# Fitting a helical minibinder to a MarR family regulator

A protein surface that mixes oily side chains with charged ones poses a double problem. A binder has to shield the hydrophobic parts from water without stranding the charges beside them. Our target, a DNA-binding MarR family transcriptional regulator from Novosphingobium, offers such a site, and the starting binder is a 64-residue protein with two helices.

Target sequence: MDALVDAEAESFRIAKALYALRRRRDGVTPVKGLFGEPAWDILLDLYIAHKRGTELQVSSVCLEAGVPSTTILRWIARLEREGLLYRQADTGDLRRRYVRLTDDGLAMMRNILGAIGTL

Starting binder: SMSFKEEVREIAEKLERFRRAAREEYERDRAAGSESASTRRSQRFFLFLLSSMIRELRALLRAL

Predicted structure:
């Protein structure tokens, strides 16, 4: 039995469940897409992309959340200043930018998701 | 096996316990004077993120 592999799989499941939970929350409140704290959505999106081995363009972050793009960009910049994510231009198309969690951002997400644990 | 509302409540309670432990650690480190200013700033931002998530989950519970 590999407890660390089980913990990583559980963290991934919890991240997806939290992402879905926030979409259900959006459906039951009158403040759609303008709920004021998209940082969590951004971090979940990036964590899930990391676990899937996929790259996420800045323009694709939180598309399902319905949050205005200017708000998403402001929070991406805030999280970047805090050292939790970084942006990287595509070497083949400088207008295209990708966003990824830093090592610190990934560690933070693992700590939070681990604290939630099995539900 | 859990209802959606029960799941939200469980997550909120677990995050609240986690935030409490993280705040206690921050206070111990600050009192000891062993952490850099940069580390303390990062810890405060982390506590801010936890607080915002907990607040949102509690608002959701009230709506459910």

Every structure here, and every judgment that binding rises, falls or holds, is computed rather than measured. Each trial makes mutations in the best binder so far, called the reference, and is compared with it.

## Trial 1: valine for Met53

With valine in place of Met53, the binder is expected to bind about as tightly. Both side chains rest against the target's Trp40, so a shorter hydrophobic group seems sufficient here. The starting design remains the reference.

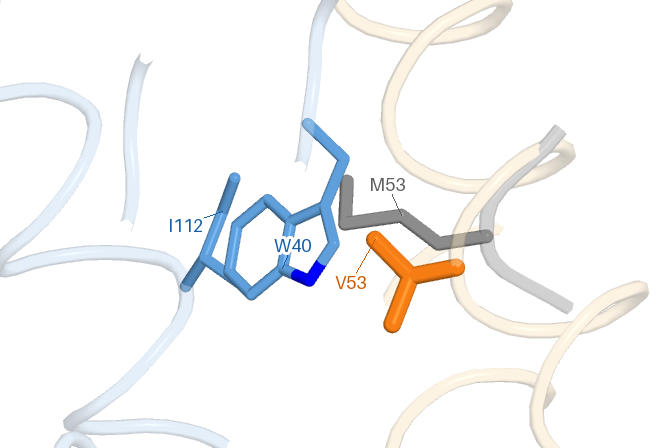
Valine (orange) in place of Met53 (gray), with the target's Trp40 and Ile112 in blue. Only one of the repeated predictions is pictured each time, with dashes for its possible hydrogen bonds; the text goes by what most predictions agree on, which may be fewer bonds.

## Trial 2: tyrosine for Leu57

The computed verdict on tyrosine in place of Leu57 is greatly improved binding. The leucine, on the second helix, only grazes the target's Leu21, whereas tyrosine settles against it. The longer aromatic side chain probably covers more hydrophobic surface. Although the binder's Glu56 loses its salt bridges to the target's Arg22 and Arg25, this design becomes the reference.

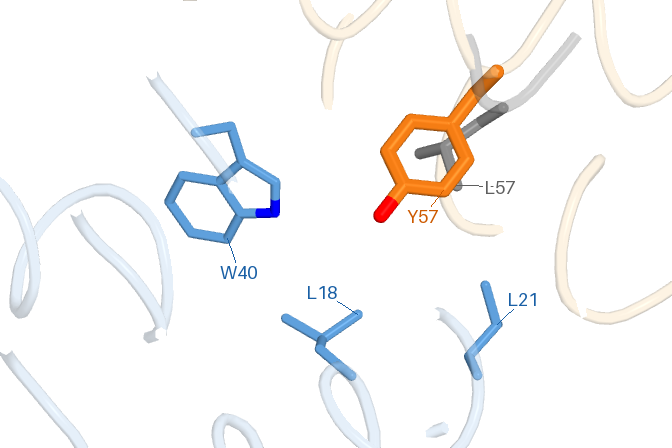
Tyrosine in place of Leu57, with the target's Leu18, Leu21 and Trp40.

## Trial 3: arginine for Lys14, tryptophan for Leu60

Carrying arginine in place of Lys14 and tryptophan in place of Leu60, the binder forms a far weaker predicted interaction than the reference. Arginine keeps lysine's hydrogen bonds to the target backbone at Ile116 and Thr118. Tryptophan retains the target's Arg25 and also reaches Leu21. These contacts do not explain the loss, and both mutations are dropped.

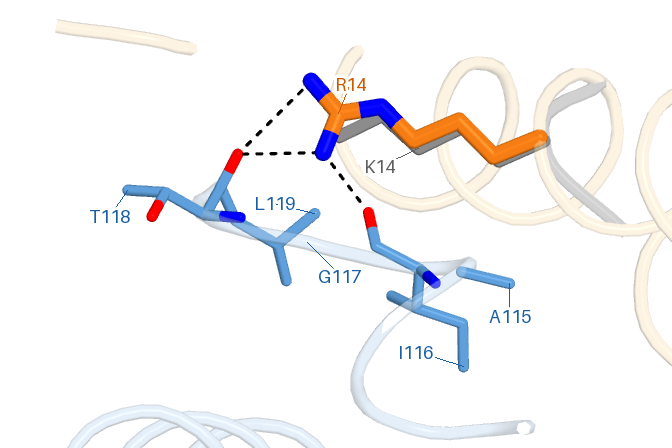
Arginine in place of Lys14, with target residues Ala115 to Leu119.

## Trial 4: phenylalanine for Lys14, isoleucine for Leu49

With phenylalanine in place of Lys14 and isoleucine in place of Leu49, the binder is expected to bind much less tightly, and no reliable complex emerges. Phenylalanine cannot supply lysine's hydrogen bonds, while isoleucine branches closer to the backbone and may fit poorly against the target's Ala39, Trp40, Leu43 and Met108. Either could be responsible.

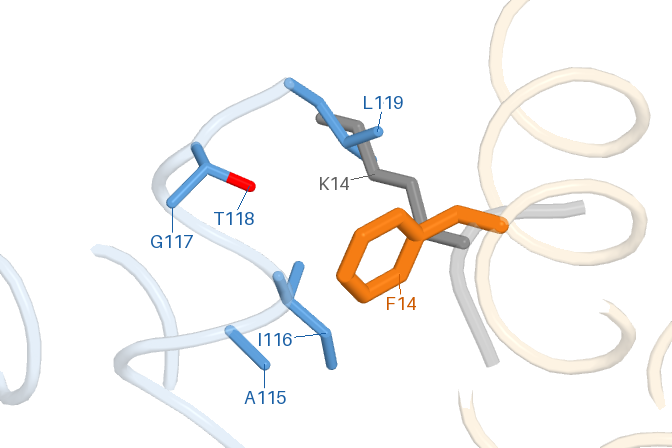
Phenylalanine in place of Lys14, with target residues Ala115 to Leu119.

## Trial 5: leucine for Phe4, lysine for Leu50

The verdict on leucine in place of Phe4 and lysine in place of Leu50 is sharply reduced predicted binding. In the reference, Phe4 meets the target's Leu21 and Arg24, and Leu50 meets its Ile112. Burying a charge beside that isoleucine could be costly, but the variant's placement is uncertain and neither mutation is isolated.

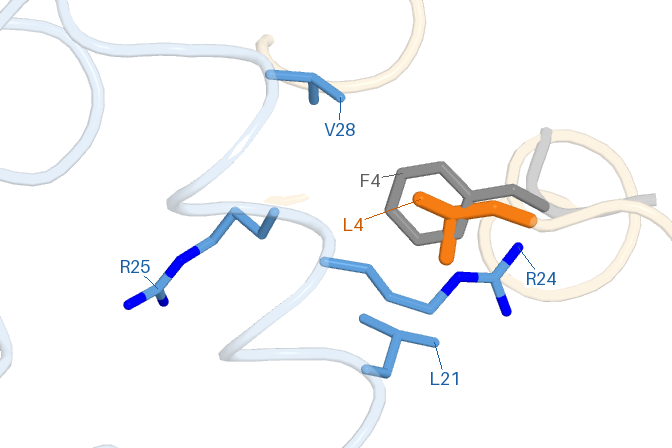
Leucine in place of Phe4, laid onto the earlier design's pose, with the target's Leu21, Arg24, Arg25 and Val28.

## Trial 6: tyrosine for Phe18, histidine for Arg55

Carrying tyrosine in place of Phe18 and histidine in place of Arg55, the binder forms a weaker modelled interaction than the reference. Tyrosine keeps the ring's contacts with the target's Asn111, Ile112 and Ala115. Histidine, shorter and mostly neutral, gives up a salt bridge to the target's Glu37 and only brushes Phe35. That loss may matter, as may tyrosine's added hydroxyl.

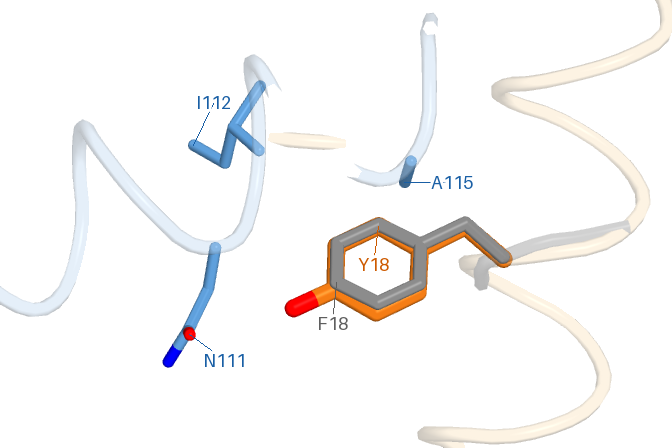
Tyrosine in place of Phe18, with the target's Asn111, Ile112 and Ala115.

## Trial 7: aspartate for Arg41, asparagine for Phe45

With aspartate in place of Arg41 and asparagine in place of Phe45, the binder is expected to bind far less tightly, and cannot be placed reliably. The reference's Phe45 lies against the target's Arg78, Leu79, Glu82 and Leu84, while Arg41 just reaches that glutamate. Losing the ring and bringing acids together are both plausible penalties.

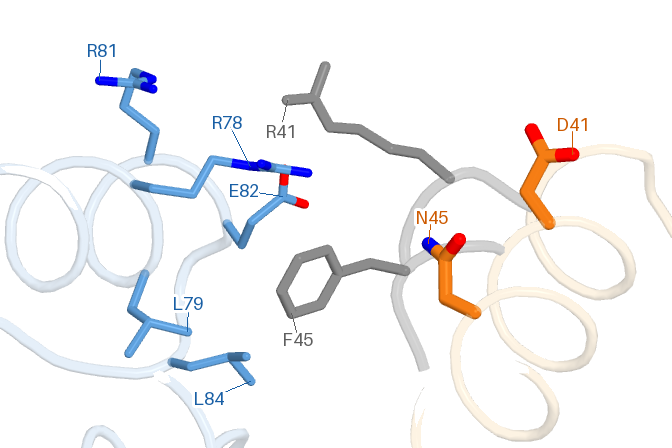
Asparagine in place of Phe45 and aspartate in place of Arg41, with the target's Arg78, Leu79, Glu82 and Leu84.

## Trial 8: aspartate for Phe4, phenylalanine for Leu60

The computed verdict on aspartate in place of Phe4 and phenylalanine in place of Leu60 is essentially unchanged binding. Aspartate still touches the target's Leu21 and forms a salt bridge with Arg24. The new ring spreads beyond the target's Arg25 to Leu21 and Phe35. Gains and losses may cancel, and the reference stays.

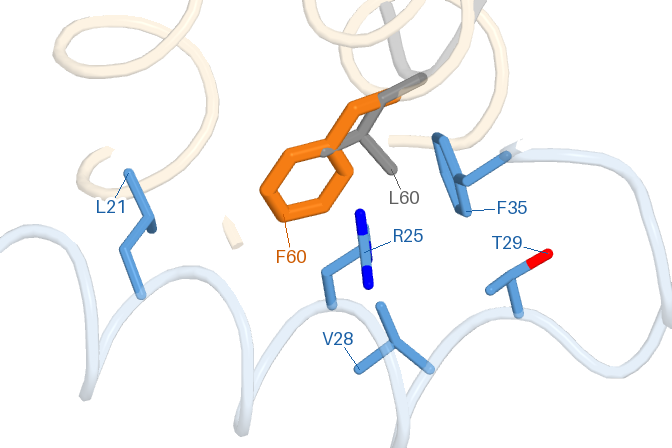
Phenylalanine in place of Leu60, with the target's Leu21, Arg25 and Phe35.

## Trial 9: serine for Phe4, tryptophan for Leu60

Carrying serine in place of Phe4 and tryptophan in place of Leu60, the binder has a predicted interaction weaker than the reference's. Serine trades phenylalanine's packing for a hydrogen bond to the target's Arg24. Tryptophan touches the target's Leu21, Arg22, Arg25 and Phe35, but that wider reach yields no net benefit for the pair.

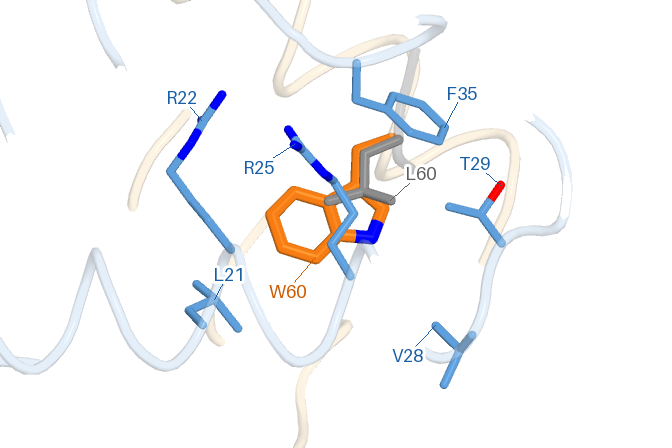
Tryptophan in place of Leu60, with the target's Leu21, Arg22, Arg25 and Phe35.

## Trial 10: asparagine for Phe45

With asparagine in place of Phe45, the binder is expected to bind much less tightly, again without a dependable bound structure. This mutation alone is enough to produce a loss like that of trial 7. A small polar amide probably cannot replace the ring against the target's Leu79 and Leu84.

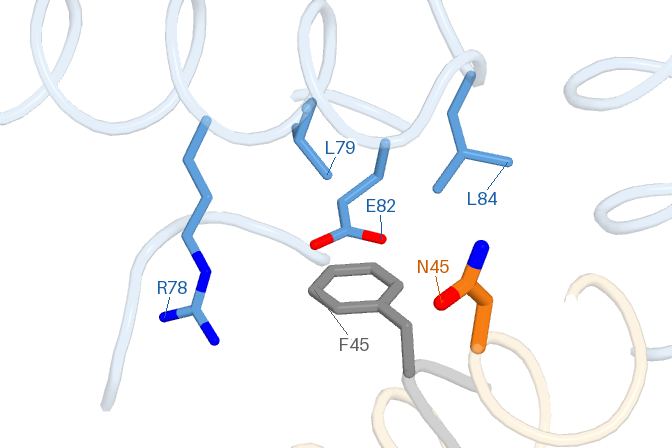
Asparagine in place of Phe45, with the target's Arg78, Leu79, Glu82 and Leu84.

## Trial 11: glutamine for Met53, methionine for Leu60

The modelled verdict on glutamine in place of Met53 and methionine in place of Leu60 is greatly reduced binding. Glutamine stays against the target's Trp40 and hydrogen bonds to it and Arg22, while the new methionine keeps the target's Arg25 and adds Leu21. The hydrogen bonds may not repay the cost of taking an amide out of water, though either mutation could contribute.

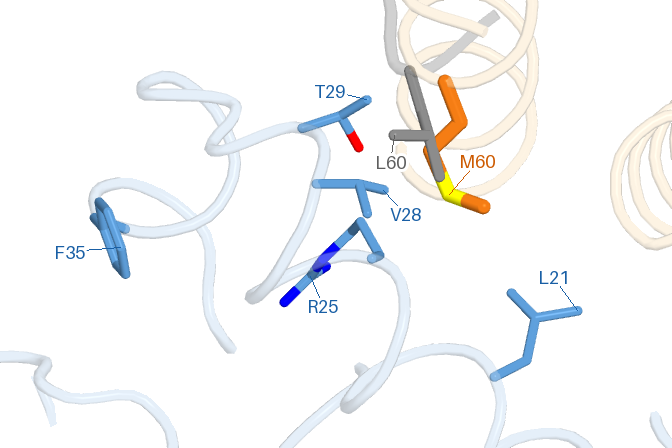
Methionine in place of Leu60, with the target's Leu21, Arg25 and Phe35.

## Trial 12: tryptophan for Met53, aspartate for Glu56

Carrying tryptophan in place of Met53 and aspartate in place of Glu56, the binder forms a much weaker computed interaction than the reference. Tryptophan meets the target's Leu18 as well as Trp40. Aspartate gains salt bridges to the target's Arg22 and Arg25 but remains near its negative Glu37. Meanwhile, the binder's Leu49 and Leu50 lose the target's Met108 and Ile112, respectively, suggesting disturbed packing nearby.

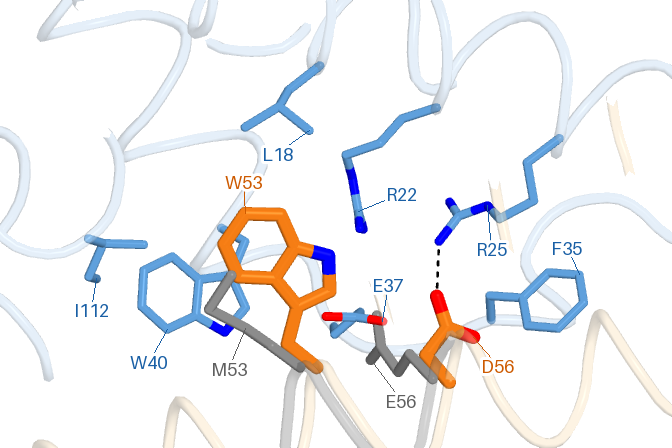
Aspartate in place of Glu56 and tryptophan in place of Met53, with the target's Leu18, Arg22, Arg25, Glu37 and Trp40.

## Trial 13: tyrosine for Leu60

With tyrosine in place of Leu60, the binder is expected to bind less tightly. Tyrosine keeps contact with the target's Arg25 and adds a hydrogen bond to its backbone, but the binder's Val8 loses the target's Leu21. Accommodating the tyrosine may loosen packing on the first helix.

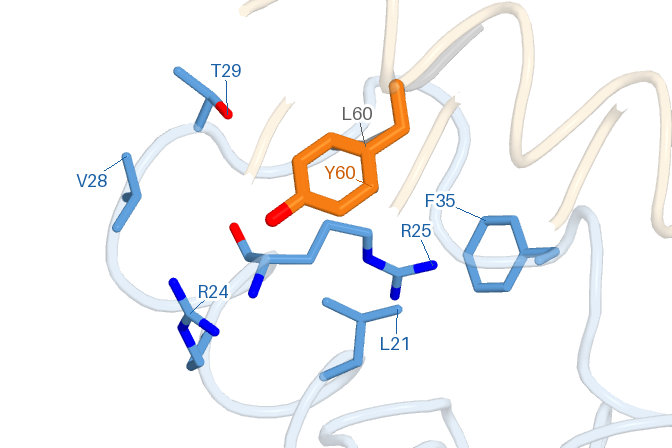
Tyrosine in place of Leu60, with the target's Leu21, Arg25 and Phe35.

## Trial 14: arginine for Lys14, methionine for Phe46

The verdict on arginine in place of Lys14 and methionine in place of Phe46 is improved predicted binding. Arginine preserves the hydrogen bonds to the target backbone at Ile116 and Thr118. Methionine keeps the target's Met108 but loses Ile112, and the binder's Glu56 gains a hydrogen bond to the target backbone at Gly36. The helices may seat more comfortably, but neither mutation can take sole credit. Both enter the new reference, alongside Tyr57.

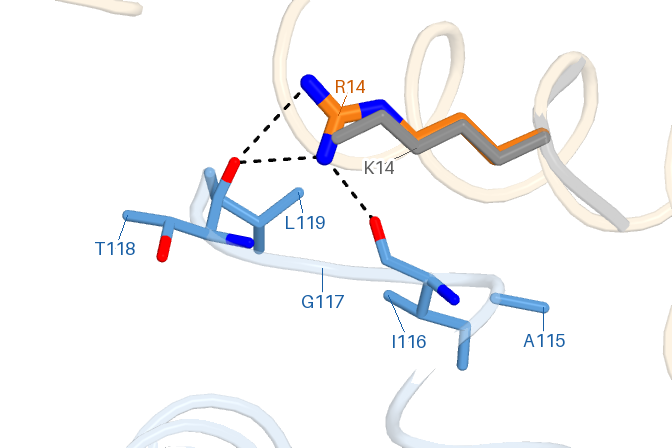
Arginine in place of Lys14, with target residues Ala115 to Leu119.

## Trial 15: serine for Val8, phenylalanine for Leu64

Carrying serine in place of Val8 and phenylalanine in place of Leu64, the binder is predicted to interact more weakly than the reference. Val8 has no consistent target contact in this reference, and serine only skims the target's Leu21. At the binder's tip, either side chain meets the target's Val28. The contacts leave the decline unexplained.

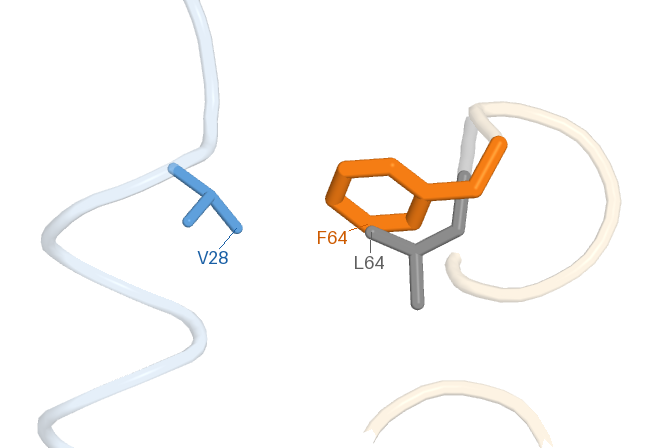
Phenylalanine in place of Leu64, with the target's Val28.

## Trial 16: asparagine for Phe18

With asparagine in place of Phe18, the binder is expected to bind far less tightly, and its position becomes uncertain. The original ring covers the target's Asn111, Ile112 and Ala115. It appears to anchor the first helix in a way a small polar side chain cannot.

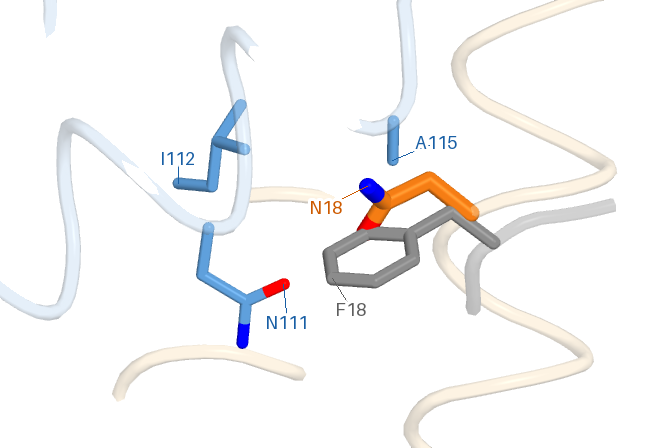
Asparagine in place of Phe18, with the target's Asn111, Ile112 and Ala115.

## Trial 17: glutamine for Met53, aspartate for Glu56

The computed verdict on glutamine in place of Met53 and aspartate in place of Glu56 is severely reduced binding. Glutamine adds a hydrogen bond to the target's Trp40. Aspartate, one carbon shorter than glutamate, loses the backbone bond to the target's Gly36 and sits near its Glu37, where repulsion is plausible.

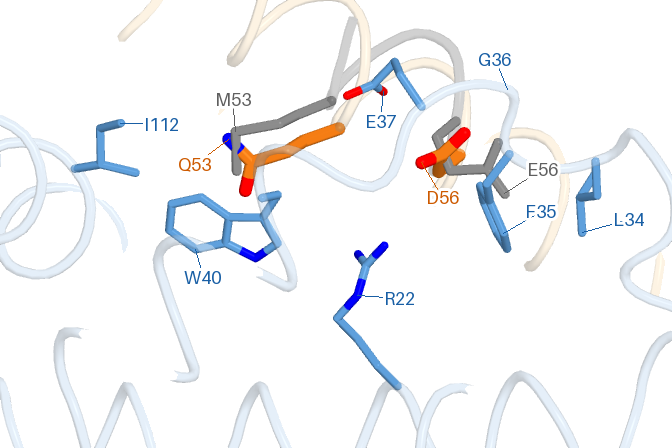
Aspartate in place of Glu56 and glutamine in place of Met53, with the target's Phe35, Gly36, Glu37 and Trp40.

## Trial 18: glutamine for Met53

Carrying glutamine in place of Met53, the binder forms a weaker modelled interaction than the reference. Glutamine still touches the target's Trp40 and hydrogen bonds to Arg22, so this position seems to value a nonpolar surface over an extra bond. The decline is smaller than in trial 17, implying that aspartate adds its own penalty there.

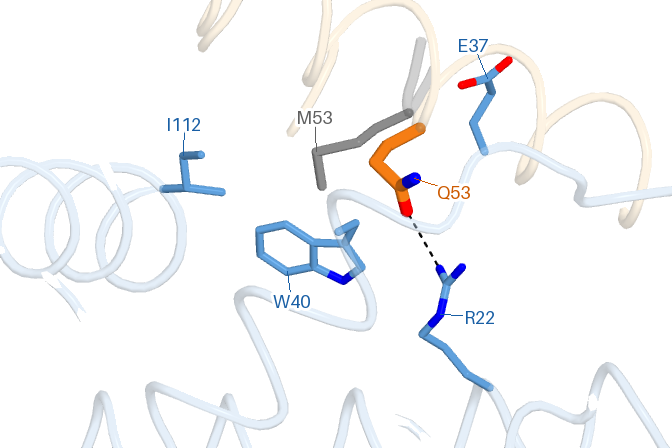
Glutamine in place of Met53, with the target's Arg22, Glu37, Trp40 and Ile112.

## The design with Arg14, Met46 and Tyr57

The best design comes from trial 14 and is predicted to bind far better than the start. It carries arginine in place of Lys14, methionine in place of Phe46 and tyrosine in place of Leu57, and its interface is modelled with confidence.

Final binder: SMSFKEEVREIAERLERFRRAAREEYERDRAAGSESASTRRSQRFMLFLLSSMIREYRALLRAL

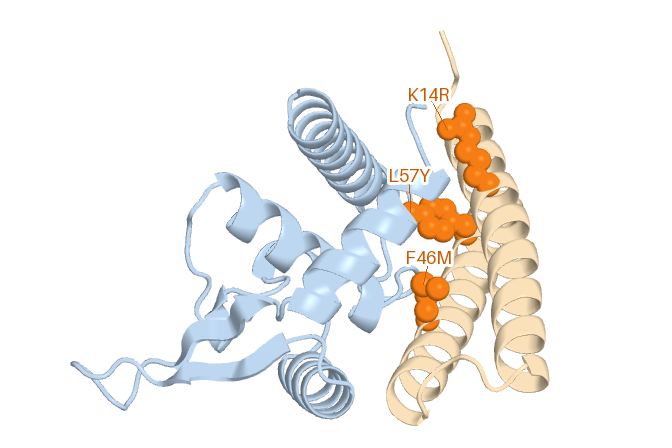
The final complex, with the target pale blue, the binder pale orange and the mutated side chains as orange spheres.

## What this target wants

The predictions favor an aromatic anchor on each binder helix: Phe18 against the target's Ile112 and Ala115, and Phe45 against its Leu79 and Leu84. Asparagine at either position is very costly. Tyrosine at binder position 57 gives the clearest single gain, although its contact with the target's Leu21 does not persist in the final model.

Along the second helix, the favored design keeps binder positions 46, 49, 50 and 53 hydrophobic, with methionine or valine preferred to glutamine beside the target's Trp40. Among its polar contacts, lysine or arginine at position 14 donates hydrogen bonds to the target backbone, and glutamate looks preferable to aspartate at 56. No variant with a larger residue at 60 improves on leucine.

Above all, the predictions argue against trading hydrophobic packing at the center of the interface for polar side chains, even when the model shows new hydrogen bonds.